The surface that this binder covers is built mainly from one helical stretch of the target, running from Asp186 to Leu197, with Arg25 and Leu27 on another helix beside it. Loops add Arg5, Gly28, the short run Gln106, Ala107 and Asp108, and Cys198 at the chain's end. The patch is mixed. Leu27, Leu195, Leu196 and Leu197 are greasy, Asp108 and Asp186 carry negative charge, and Arg5, Arg25 and Arg190 carry positive charge.

The target is dephospho-CoA kinase from Zetaproteobacteria, a member of the enzyme family that completes coenzyme A synthesis. The binder is a nanobody, numbered here sequentially along its chain. Every structure and every change in binding described below is a model's prediction; none was measured.

Target sequence: MSRLRRIGLTGGIGSGKSTAASMFRELGVPVLDLDRVGHAVTMPDSEGLKALVQAFGERICHTDGSLNRRALADYCFADAERTAQLNSIIHPLIWQQEELWLARQQADYALIEASVLLESGGASRMDQVVVLLADESLRLQRVLSRGRHDKTAFRAIVARQCDDAMRRRLASYIIDNNGDLAALRDQVGRVHTQLLLC

Starting binder sequence: QVQLVESGGGSVQAGGSLRLSCAASGSTSNIYAMGWYRQAPGKQRELVAAINIFGSPVYADFVKGRFTISRDNAKNTVYLQMNSLKPEDTAVYYCKAASSGRPLRRGGYRYWGQGTQVTVSS

The two are predicted to dock like this:
């Protein structure tokens, strides 16, 4: 019975993680986006949302009962104890979905894409980790061009994420995304070669 | 199913050069990467170099610029040009191919050649 290798894929905000994930998908690699799984386990009527409301009250919801993710983040991430409580509720639900998805894959390896893989201790669940790095000024430029975060929001997110020294320490493979899409595709291809031949 | 045939091995004096070839035949359309491993007596098989269908190579650290891998996609053949050979390069060199087809299945993804001997005399 073959064992599916789980390869983490992560990087700081604006590093190009989702673009690299798409390139791995184009190569035939199954990719699970844990950020989407996290969203899915907290949809209306989900066990996740019910547990969050029980723990944190309806302050984390919009008036229609759906999860207000900004309110949840503002309430929990300013306080280490609330962050730990949030994670104790959400992580088991995400990990259960990850295991179910992995069990359905018939591949030599699969990618587990997560924004906070390293910060959550998720690297210990992976056989290897691919990390995207990019200069902070370039990451900021990319984030601002998307229009989803301003400079203040970017800095707040960076402050909560691992720094590049930690990323390099925990990485099995590093992709430097400071160039164009062709350069990124070349580096994704090289990492895929190494993973296939390992 | 894919068959890999290595050639170009032999004996050479230290400082010399050899060029290895590996031709793939059979169901080759899904081959993504091909490369070379070597195994010296009493040691584990180790990666030497690999190259993908786009011509992007990877090299083991011990190569240090002495070897060059290249690929002819039309012929499904890879070449390893080995220069400045040292006695410690003496080994059986194995070609390996990996597919990246959909799905990325374990049992159908990797193929080995039978190996070719390289001997470097001091």
């Amino acid at each position: 019975m073959s064992r599916l290798r789980r390869i983490g894929l992560t990087g700081g905000i604006g590093s190009g993680k989702s673009t690299a994930a798409s390139m791995f998908r184009e190569l035939g690699v199954p990719v699970l986006d844990l950020d989407r799984v996290g969203h899915a386990v907290t949809m209306p009527d989900s066990e996740g949302l019910k547990a969050l409301v029980q723990a944190f009250g309806e302050r984390i919801c919009h008036t229609d009962g759906s999860l207000n993710r900004r309110a949840l983040a503002d309430y929990c991430f300013a306080d280490a104890e609330r962050t730990a409580q949030l994670n104790s509720i959400i992580h088991p639900l995400i990990w259960q979905q990850e295991e179910l998805w992995l069990a359905r894959q018939q591949a030599d390896y699969a990618l587990i894409e997560a924004s906070v893989l390293l910060e959550s201790g998720g690297a210990s669940r992976m056989d290897q980790v691919v990390v995207l790095l990019a200069d902070e000024s370039l990451r900021l430029q990319r984030v601002l061009s998307r229009g989803r975060h301003d400079k203040t929001a970017f800095r707040a997110i960076v402050a909560r994420q691992c720094d590049d020294a930690m990323r390099r320490r925990l990485a099995s493979y590093i992709i430097d995304n400071n160039g164009d899409l062709a350069a990124l595709r070349d580096q994704v291809g090289r990492v895929h070669t190494q993973l296939l031949l390992c | 199913q894919v068959q890999l045939v290595e050639s170009g091995g032999g004996s050479v004096q230290a400082g010399g050069s050899l060029r290895l070839s590996c031709a793939a035949s059979g169901s080759t359309s899904n081959i993504y990467a091909m490369g070379w491993y070597r195994q010296a007596p009493g040691k584990q098989r180790e990666l030497v170099a690999a190259i993908n269908i786009f011509g992007s190579p990877v090299y083991a650290d011990f190569v240090k610029g002495r070897f060059t891998i290249s690929r002819d996609n039309a012929k499904n053949t890879v070449y390893l040009q080995m220069n400045s050979l040292k006695p410690e390069d003496t080994a059986v060199y194995y070609c390996k191919a990996a597919s990246s087809g959909r799905p990325l299945r374990r049992g159908g993804y990797r193929y080995w050649g039978q190996g070719t001997q390289v001997t470097v005399s001091s």

In the starting model, the binder's Tyr32 and Ala33 lay on the 186–197 helix, Ser56 hydrogen-bonded to target Asp186, and Lys96 reached the backbone of target Leu197. Binder Ser100 bonded to target His192 and to the backbone of target Leu27. Each step below was compared with the reference, meaning the best design so far.

Step 1 changed isoleucine 31 to leucine, in the first binding loop (CDR1). Ile31 had no steady contact with the target. The variant ranked better and became the reference. Leu31 touched nothing steadily either. Elsewhere, binder Arg106 gained hydrogen bonds to the backbone of target Gln105 and Gln106, while binder Tyr109 lost its packing on target Ala107 and Asp108. The substituted side chain itself does not explain the gain.

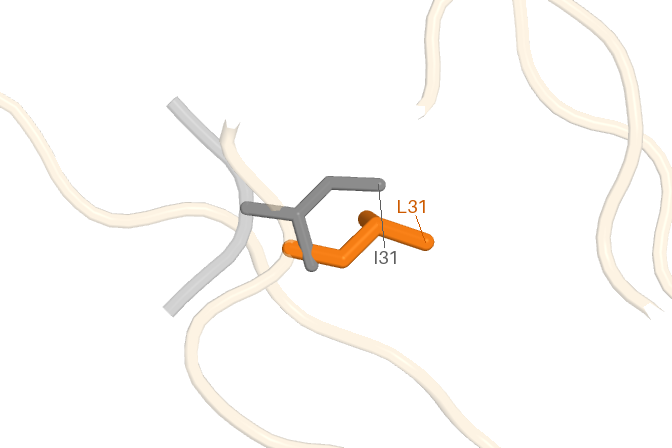
Isoleucine 31 to leucine, with the old side chain in gray and the new one in orange; target residues are colored blue in these close-ups, but none is near enough to be drawn here. These views use one predicted model apiece and draw its polar contacts as dashes; some don't hold up in repeat predictions, and the text doesn't count them.

Step 2 changed glycine 35 to phenylalanine, at the end of CDR1. Gly35 had no steady target contact. The variant was predicted to bind far worse, and the reference stayed. The model no longer placed the binder with confidence, so there are no new contacts to read. A likely reason is size: phenylalanine put a large ring where there had been no side chain at all.

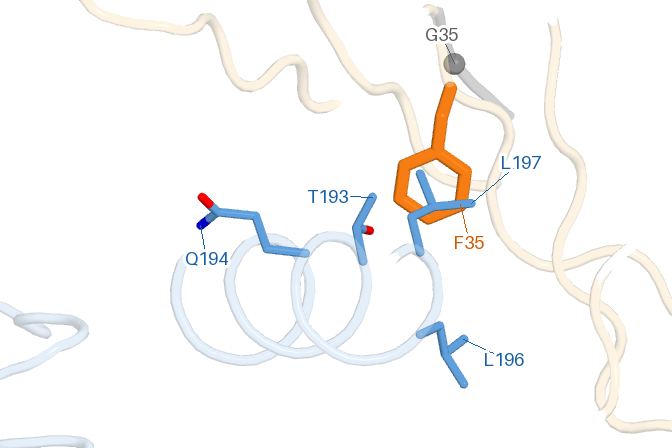
Glycine 35 to phenylalanine, laid onto the earlier pose, near target Thr193, Gln194, Leu196 and Leu197.

Step 3 combined two substitutions in the third loop (CDR3), glycine 101 to valine and leucine 104 to methionine. Gly101 grazed target Leu27 and Gly28. Leu104 packed on target Ala107, Asp108, Tyr109, His192 and Leu196, and its backbone bonded to that of Gly28, Ala107 and Asp108. The pair ranked about level with the reference, which was kept. Val101 still grazed Leu27, but Met104 held no steady contact, and Arg106 lost its bonds to Gln105 and Gln106. Ala33 gained packing on Leu196, which may have offset part of the loss.

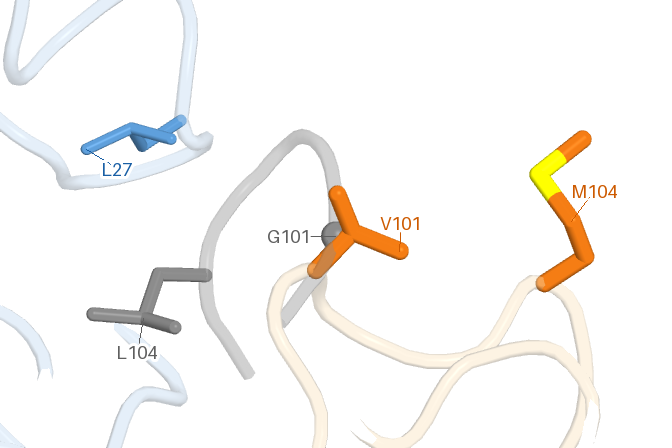
Glycine 101 to valine and leucine 104 to methionine, with the old binder laid onto the new pose, near target Leu27.

Step 4 changed tyrosine 32 to leucine in CDR1 and isoleucine 51 to valine in the second loop (CDR2). Tyr32 packed on target Leu27, His192, Thr193 and Leu196, and its side chain bonded to the backbone of Gly189. Ile51 only grazed Thr193. Together they were expected to hurt binding badly, and the reference stood. No reliable new contacts were available. The loss of tyrosine's ring and hydroxyl is the likelier cause, since valine is only slightly smaller than isoleucine, but the two were not separated.

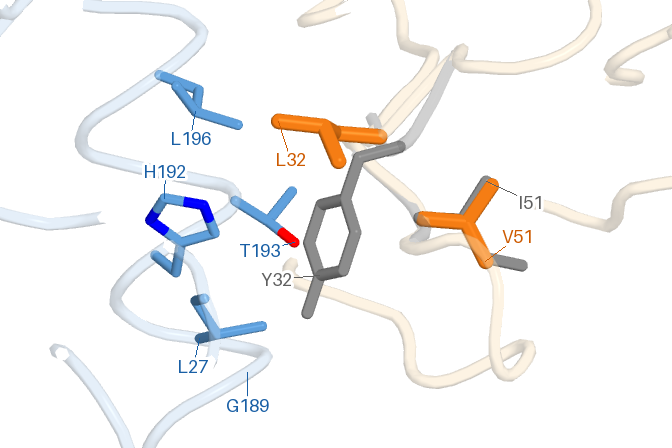
Tyrosine 32 to leucine and isoleucine 51 to valine, laid onto the earlier pose, near target Leu27, Gly189, His192, Thr193 and Leu196.

Step 5 paired glycine 35 to asparagine with leucine 104 to valine. Gly35 still had no steady target contact, while Leu104 had the broad contacts described in step 3. The variant ranked far worse and was not carried forward. The model again gave no dependable placement. Asparagine, like phenylalanine in step 2, added a side chain at position 35, so crowding there is a reasonable suspect, though valine 104 may have contributed.

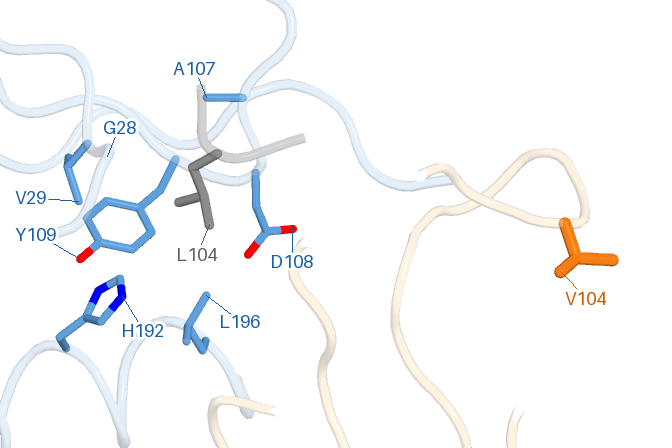
Leucine 104 to valine, laid onto the earlier pose, near target Gly28, Val29, Ala107, Asp108, Tyr109, His192 and Leu196.

Step 6 changed serine 56 to asparagine in CDR2 and alanine 98 to serine in CDR3. Ser56 hydrogen-bonded to target Asp186, and Ala98 packed on target Leu196. The pair was predicted to bind far worse, leaving the reference unchanged. With the docking uncertain, neither new side chain could be assigned contacts. Serine's polar hydroxyl may suit greasy Leu196 less well than alanine's methyl, but the larger asparagine could equally be to blame.

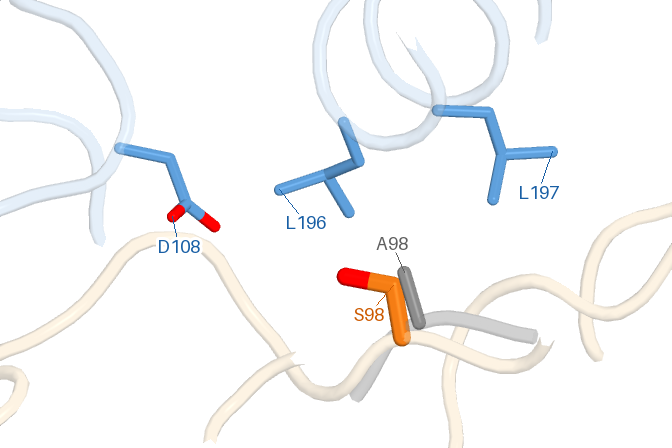
Alanine 98 to serine, near target Asp108, Leu196 and Leu197.

Step 7 changed serine 99 to leucine in CDR3. Ser99 made only slight contact with target Leu196. Predicted binding hardly moved, and the reference was retained. Leu99 also made only slight contact with Leu196. Around it, Pro103 gained packing on target Gln106, while Arg102 lost Gly28 and Leu104 lost Tyr109 and Leu196. Position 99 probably sits too far out for the added greasy bulk to matter much by itself.

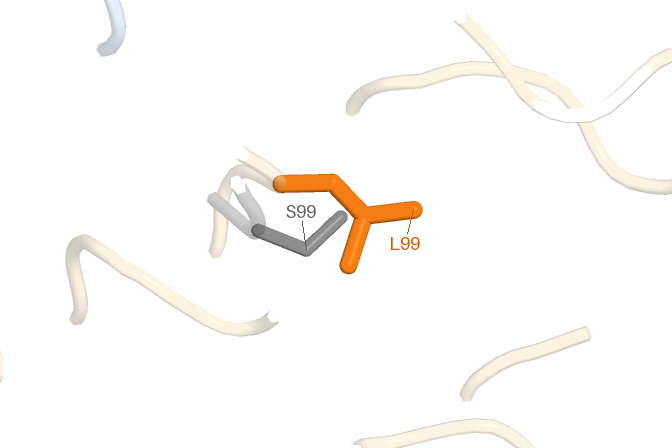
Serine 99 to leucine; no target residue is close enough to be drawn.

Step 8 changed proline 57 to glutamine in CDR2 and alanine 98 to leucine in CDR3. Pro57 grazed target Arg190, and Ala98 packed on target Leu196. The variant ranked far worse, so the reference remained. The model could not settle on a pose, and no new contacts can be trusted. Leucine is greasy enough for Leu196 but much larger than alanine, so a lack of room is plausible; the glutamine's share is unknown.

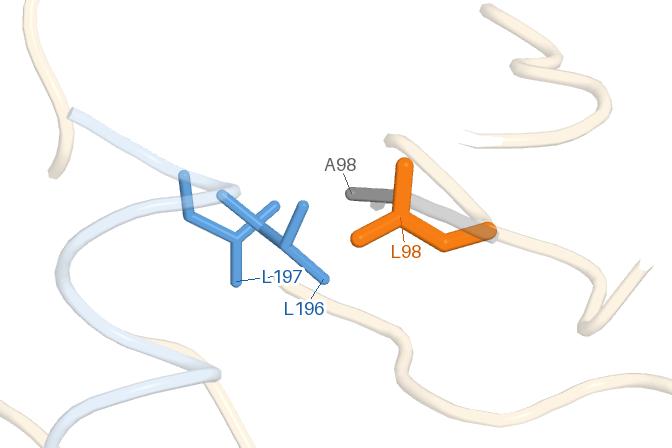
Alanine 98 to leucine, near target Leu196 and Leu197.

Step 9 changed alanine 33 to aspartate in CDR1 and alanine 97 to isoleucine in CDR3. Ala33 packed on target Thr193 and Leu197, and Ala97 lightly touched Leu197. Together they were expected to hurt strongly, and the reference held. The predicted placement was again too uncertain to interpret. A negative charge set against greasy Leu197 would be unfavorable, though isoleucine's extra bulk may also have played a part.

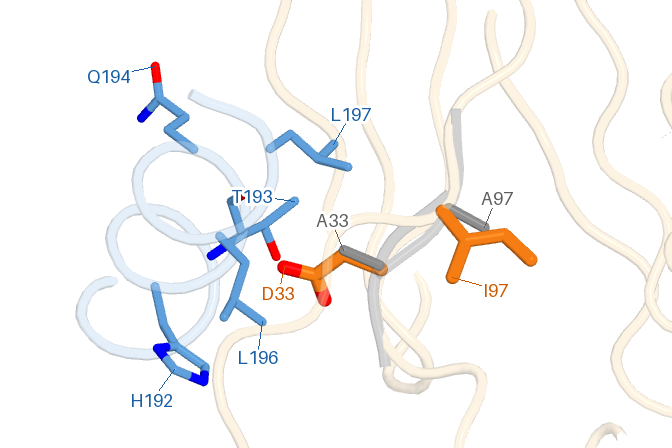
Alanine 33 to aspartate and alanine 97 to isoleucine, laid onto the earlier pose, near target His192, Thr193, Gln194, Leu196 and Leu197.

Step 10 paired serine 56 to isoleucine with leucine 104 to methionine. Ser56 hydrogen-bonded to target Asp186, and Leu104 had its broad contacts with both target loops and the helix. The pair was predicted to bind far worse, and the reference was kept. Ile56 packed on Asp186 and Arg190 but could not replace the hydrogen bond, and Met104 again held nothing steadily. Because methionine 104 had been tolerated alongside valine 101 in step 3, the loss of serine 56 is the stronger suspect.

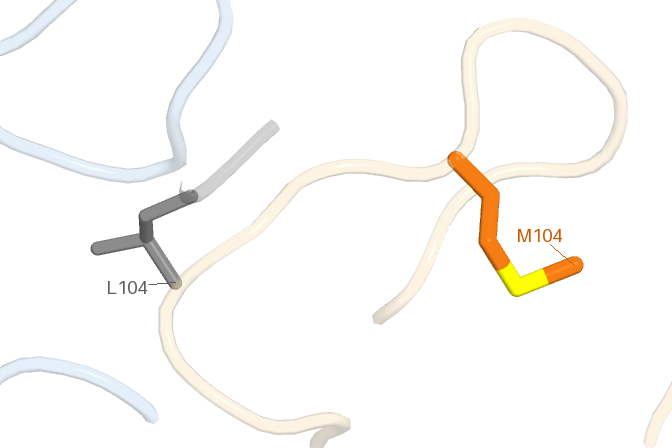
Leucine 104 to methionine, with the old binder laid onto the new pose; no target residue is close enough to be drawn.

Step 11 changed phenylalanine 54 to aspartate in CDR2 and proline 103 to glycine in CDR3. Phe54 had no steady target contact, and Pro103 only grazed target Gly28. The variant ranked better and became the new reference. Asp54 also stayed clear of the target, and Gly103 lightly touched Gln106. Several contacts of Leu104 and Arg106 were lost, so contacts do not explain the gain. Glycine's greater flexibility may have helped the loop, but the two substitutions cannot be credited separately.

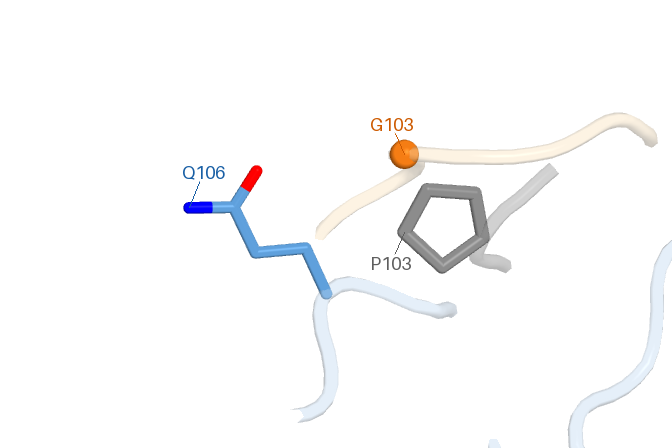
Proline 103 to glycine, with the old binder laid onto the new pose, near target Gln106.

Step 12 combined serine 99 to leucine with tyrosine 109 to serine, both in CDR3. Ser99 grazed target Leu196, and binder Tyr109 had no steady target contact. The pair was predicted to bind better, and it replaced the reference. Leu99 still only grazed Leu196, and Ser109 came lightly against Asp108. Arg105 now packed on Gln106, and Arg106 formed a salt bridge with Asp108. The smaller serine may have made room for that arginine. Leucine 99 had changed little when tried alone on an earlier reference, but its share here is unresolved.

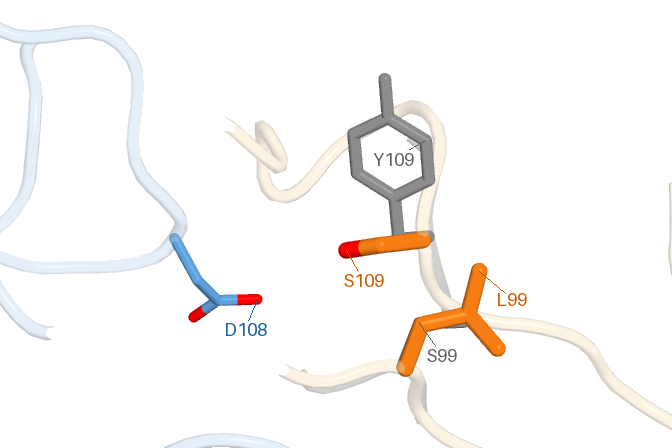
Serine 99 to leucine and tyrosine 109 to serine, near target Asp108.

Step 13 changed glycine 103 to valine. Gly103 made a backbone-to-backbone hydrogen bond with target Gln106. The variant ranked worse, though the binder was still placed on the target, and the reference was unchanged. Val103 had no steady contact. Ser109 gained a hydrogen bond to Asp108, but Ser100 lost its packing on His192 and Leu104 its backbone bond to Asp108. Valine's bulk probably kept the loop from approaching Gln106 as glycine had.

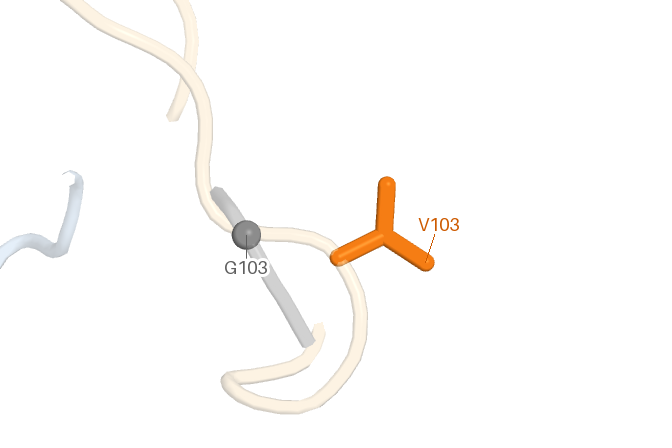
Glycine 103 to valine, with the old binder laid onto the new pose; no target residue is close enough to be drawn.

Step 14 changed asparagine 52 to histidine in CDR2. Asn52 lightly touched target Gly189, Arg190 and Thr193. This substitution was expected to hurt greatly, and the reference stayed in place. No trustworthy pose emerged. Histidine's larger ring may not have fitted beside the helix, but the slight contacts of Asn52 do not account for so large a loss.

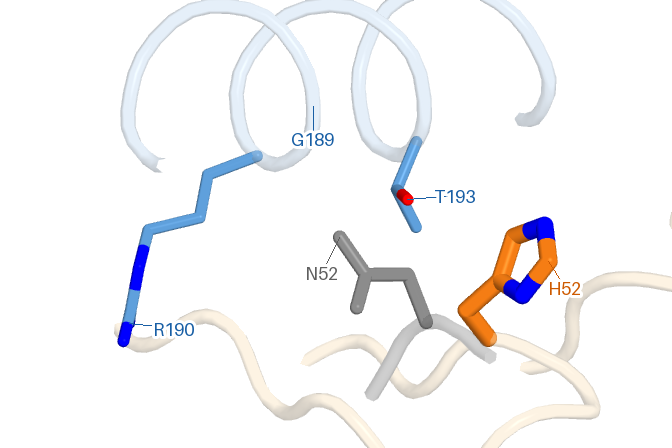
Asparagine 52 to histidine, near target Gly189, Arg190 and Thr193.

Step 15 changed isoleucine 51 to phenylalanine in CDR2 and leucine 99 to isoleucine in CDR3. Ile51 grazed target Thr193, and Leu99 grazed target Leu196. The variant ranked far worse and was dropped. The model lost confidence in where the binder sat. Phenylalanine is much larger than isoleucine, whereas leucine and isoleucine are equal in size, so position 51 is the likelier source of trouble, without proof.

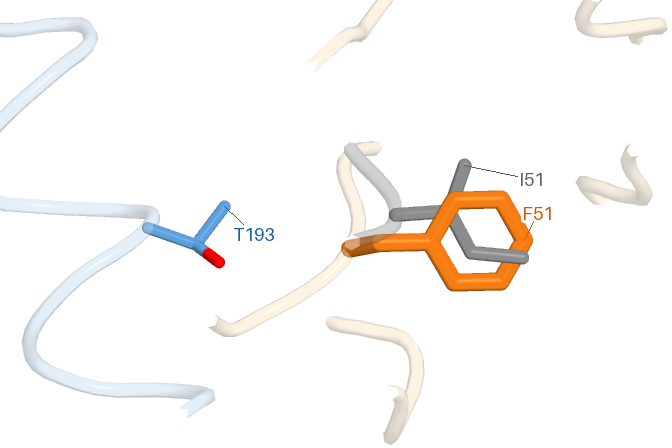
Isoleucine 51 to phenylalanine, laid onto the earlier pose, near target Thr193.

Step 16 changed serine 100 to alanine and arginine 106 to aspartate, both in CDR3. Ser100 hydrogen-bonded to target His192 and to the backbone of Leu27. Arg106 formed a salt bridge with target Asp108 and bonded to the backbone of Cys198, despite lying near the like charge of Arg5. Together they were predicted to bind far worse, and the reference was not replaced. Ala100 held no steady contact, and Asp106 only grazed Met1. Alanine cannot make serine's side-chain hydrogen bonds, and aspartate would repel Asp108; either loss could matter.

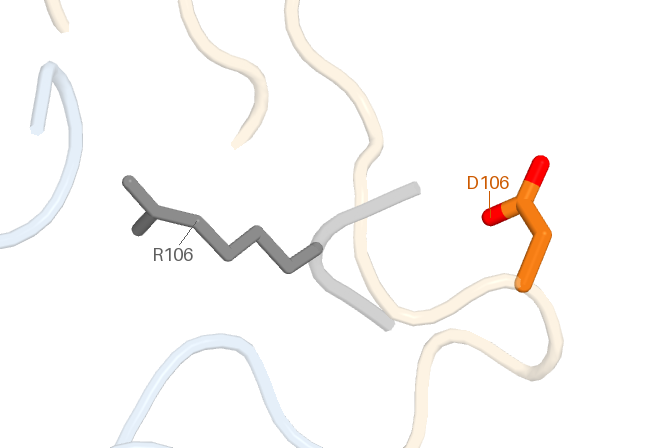
Arginine 106 to aspartate, with the old binder laid onto the new pose; no target residue is close enough to be drawn.

The best design was therefore the one from step 12. It carries leucine 31, aspartate 54, leucine 99, glycine 103 and serine 109, and was predicted to bind far better than the starting design, with a confidently modelled interface.

Final binder sequence: QVQLVESGGGSVQAGGSLRLSCAASGSTSNLYAMGWYRQAPGKQRELVAAINIDGSPVYADFVKGRFTISRDNAKNTVYLQMNSLKPEDTAVYYCKAALSGRGLRRGGSRYWGQGTQVTVSS

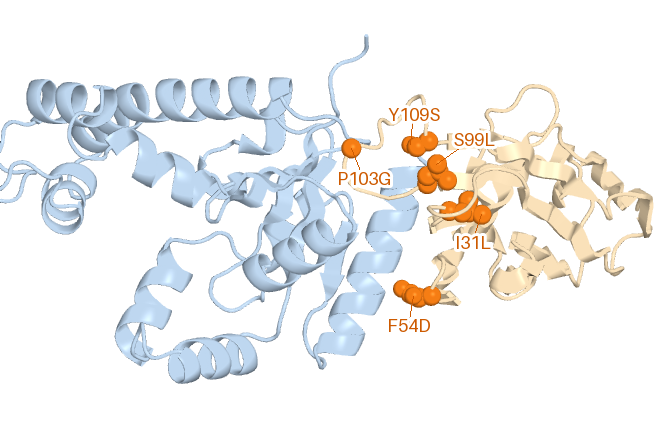
The whole final complex, with the target in pale blue, the binder in pale orange, and the side chains that differ from the start as orange spheres.

What the predictions favor is a binder that matches this mixed surface region by region. Against the greasy end of the helix, they favor an aromatic tyrosine at 32, packing on Leu27, His192 and Leu196, and small alanines at 33 and 98. Charge at 33, and either a hydroxyl or more bulk at 98, came with large predicted losses, though always beside a second substitution. Tyr37 and Lys96 also reach Leu197 in the final model, but neither was tested.

At the polar sites, the predictions favor a small hydrogen-bonding serine at 56 for Asp186, and a serine at 100 for His192 and the backbone of Leu27. Near Asp108 they favor a positive arginine at 106, with a small serine at 109 beside it. The evidence for each of these comes from paired substitutions.

Some positions seem to matter for the room they leave. Glycine 35 is best left without a side chain: phenylalanine alone was predicted to be very damaging, and asparagine fared no better in a pair. Glycine 103 is favored over valine where the loop meets Gln106. Asparagine 52 should not become histidine, and large changes at 51 look risky. Position 104 appears more forgiving, since methionine was tolerated in one pair. The gains from leucine 31 and from the aspartate 54 and glycine 103 pair are a reminder that a predicted improvement need not come from a new contact at the substituted residue.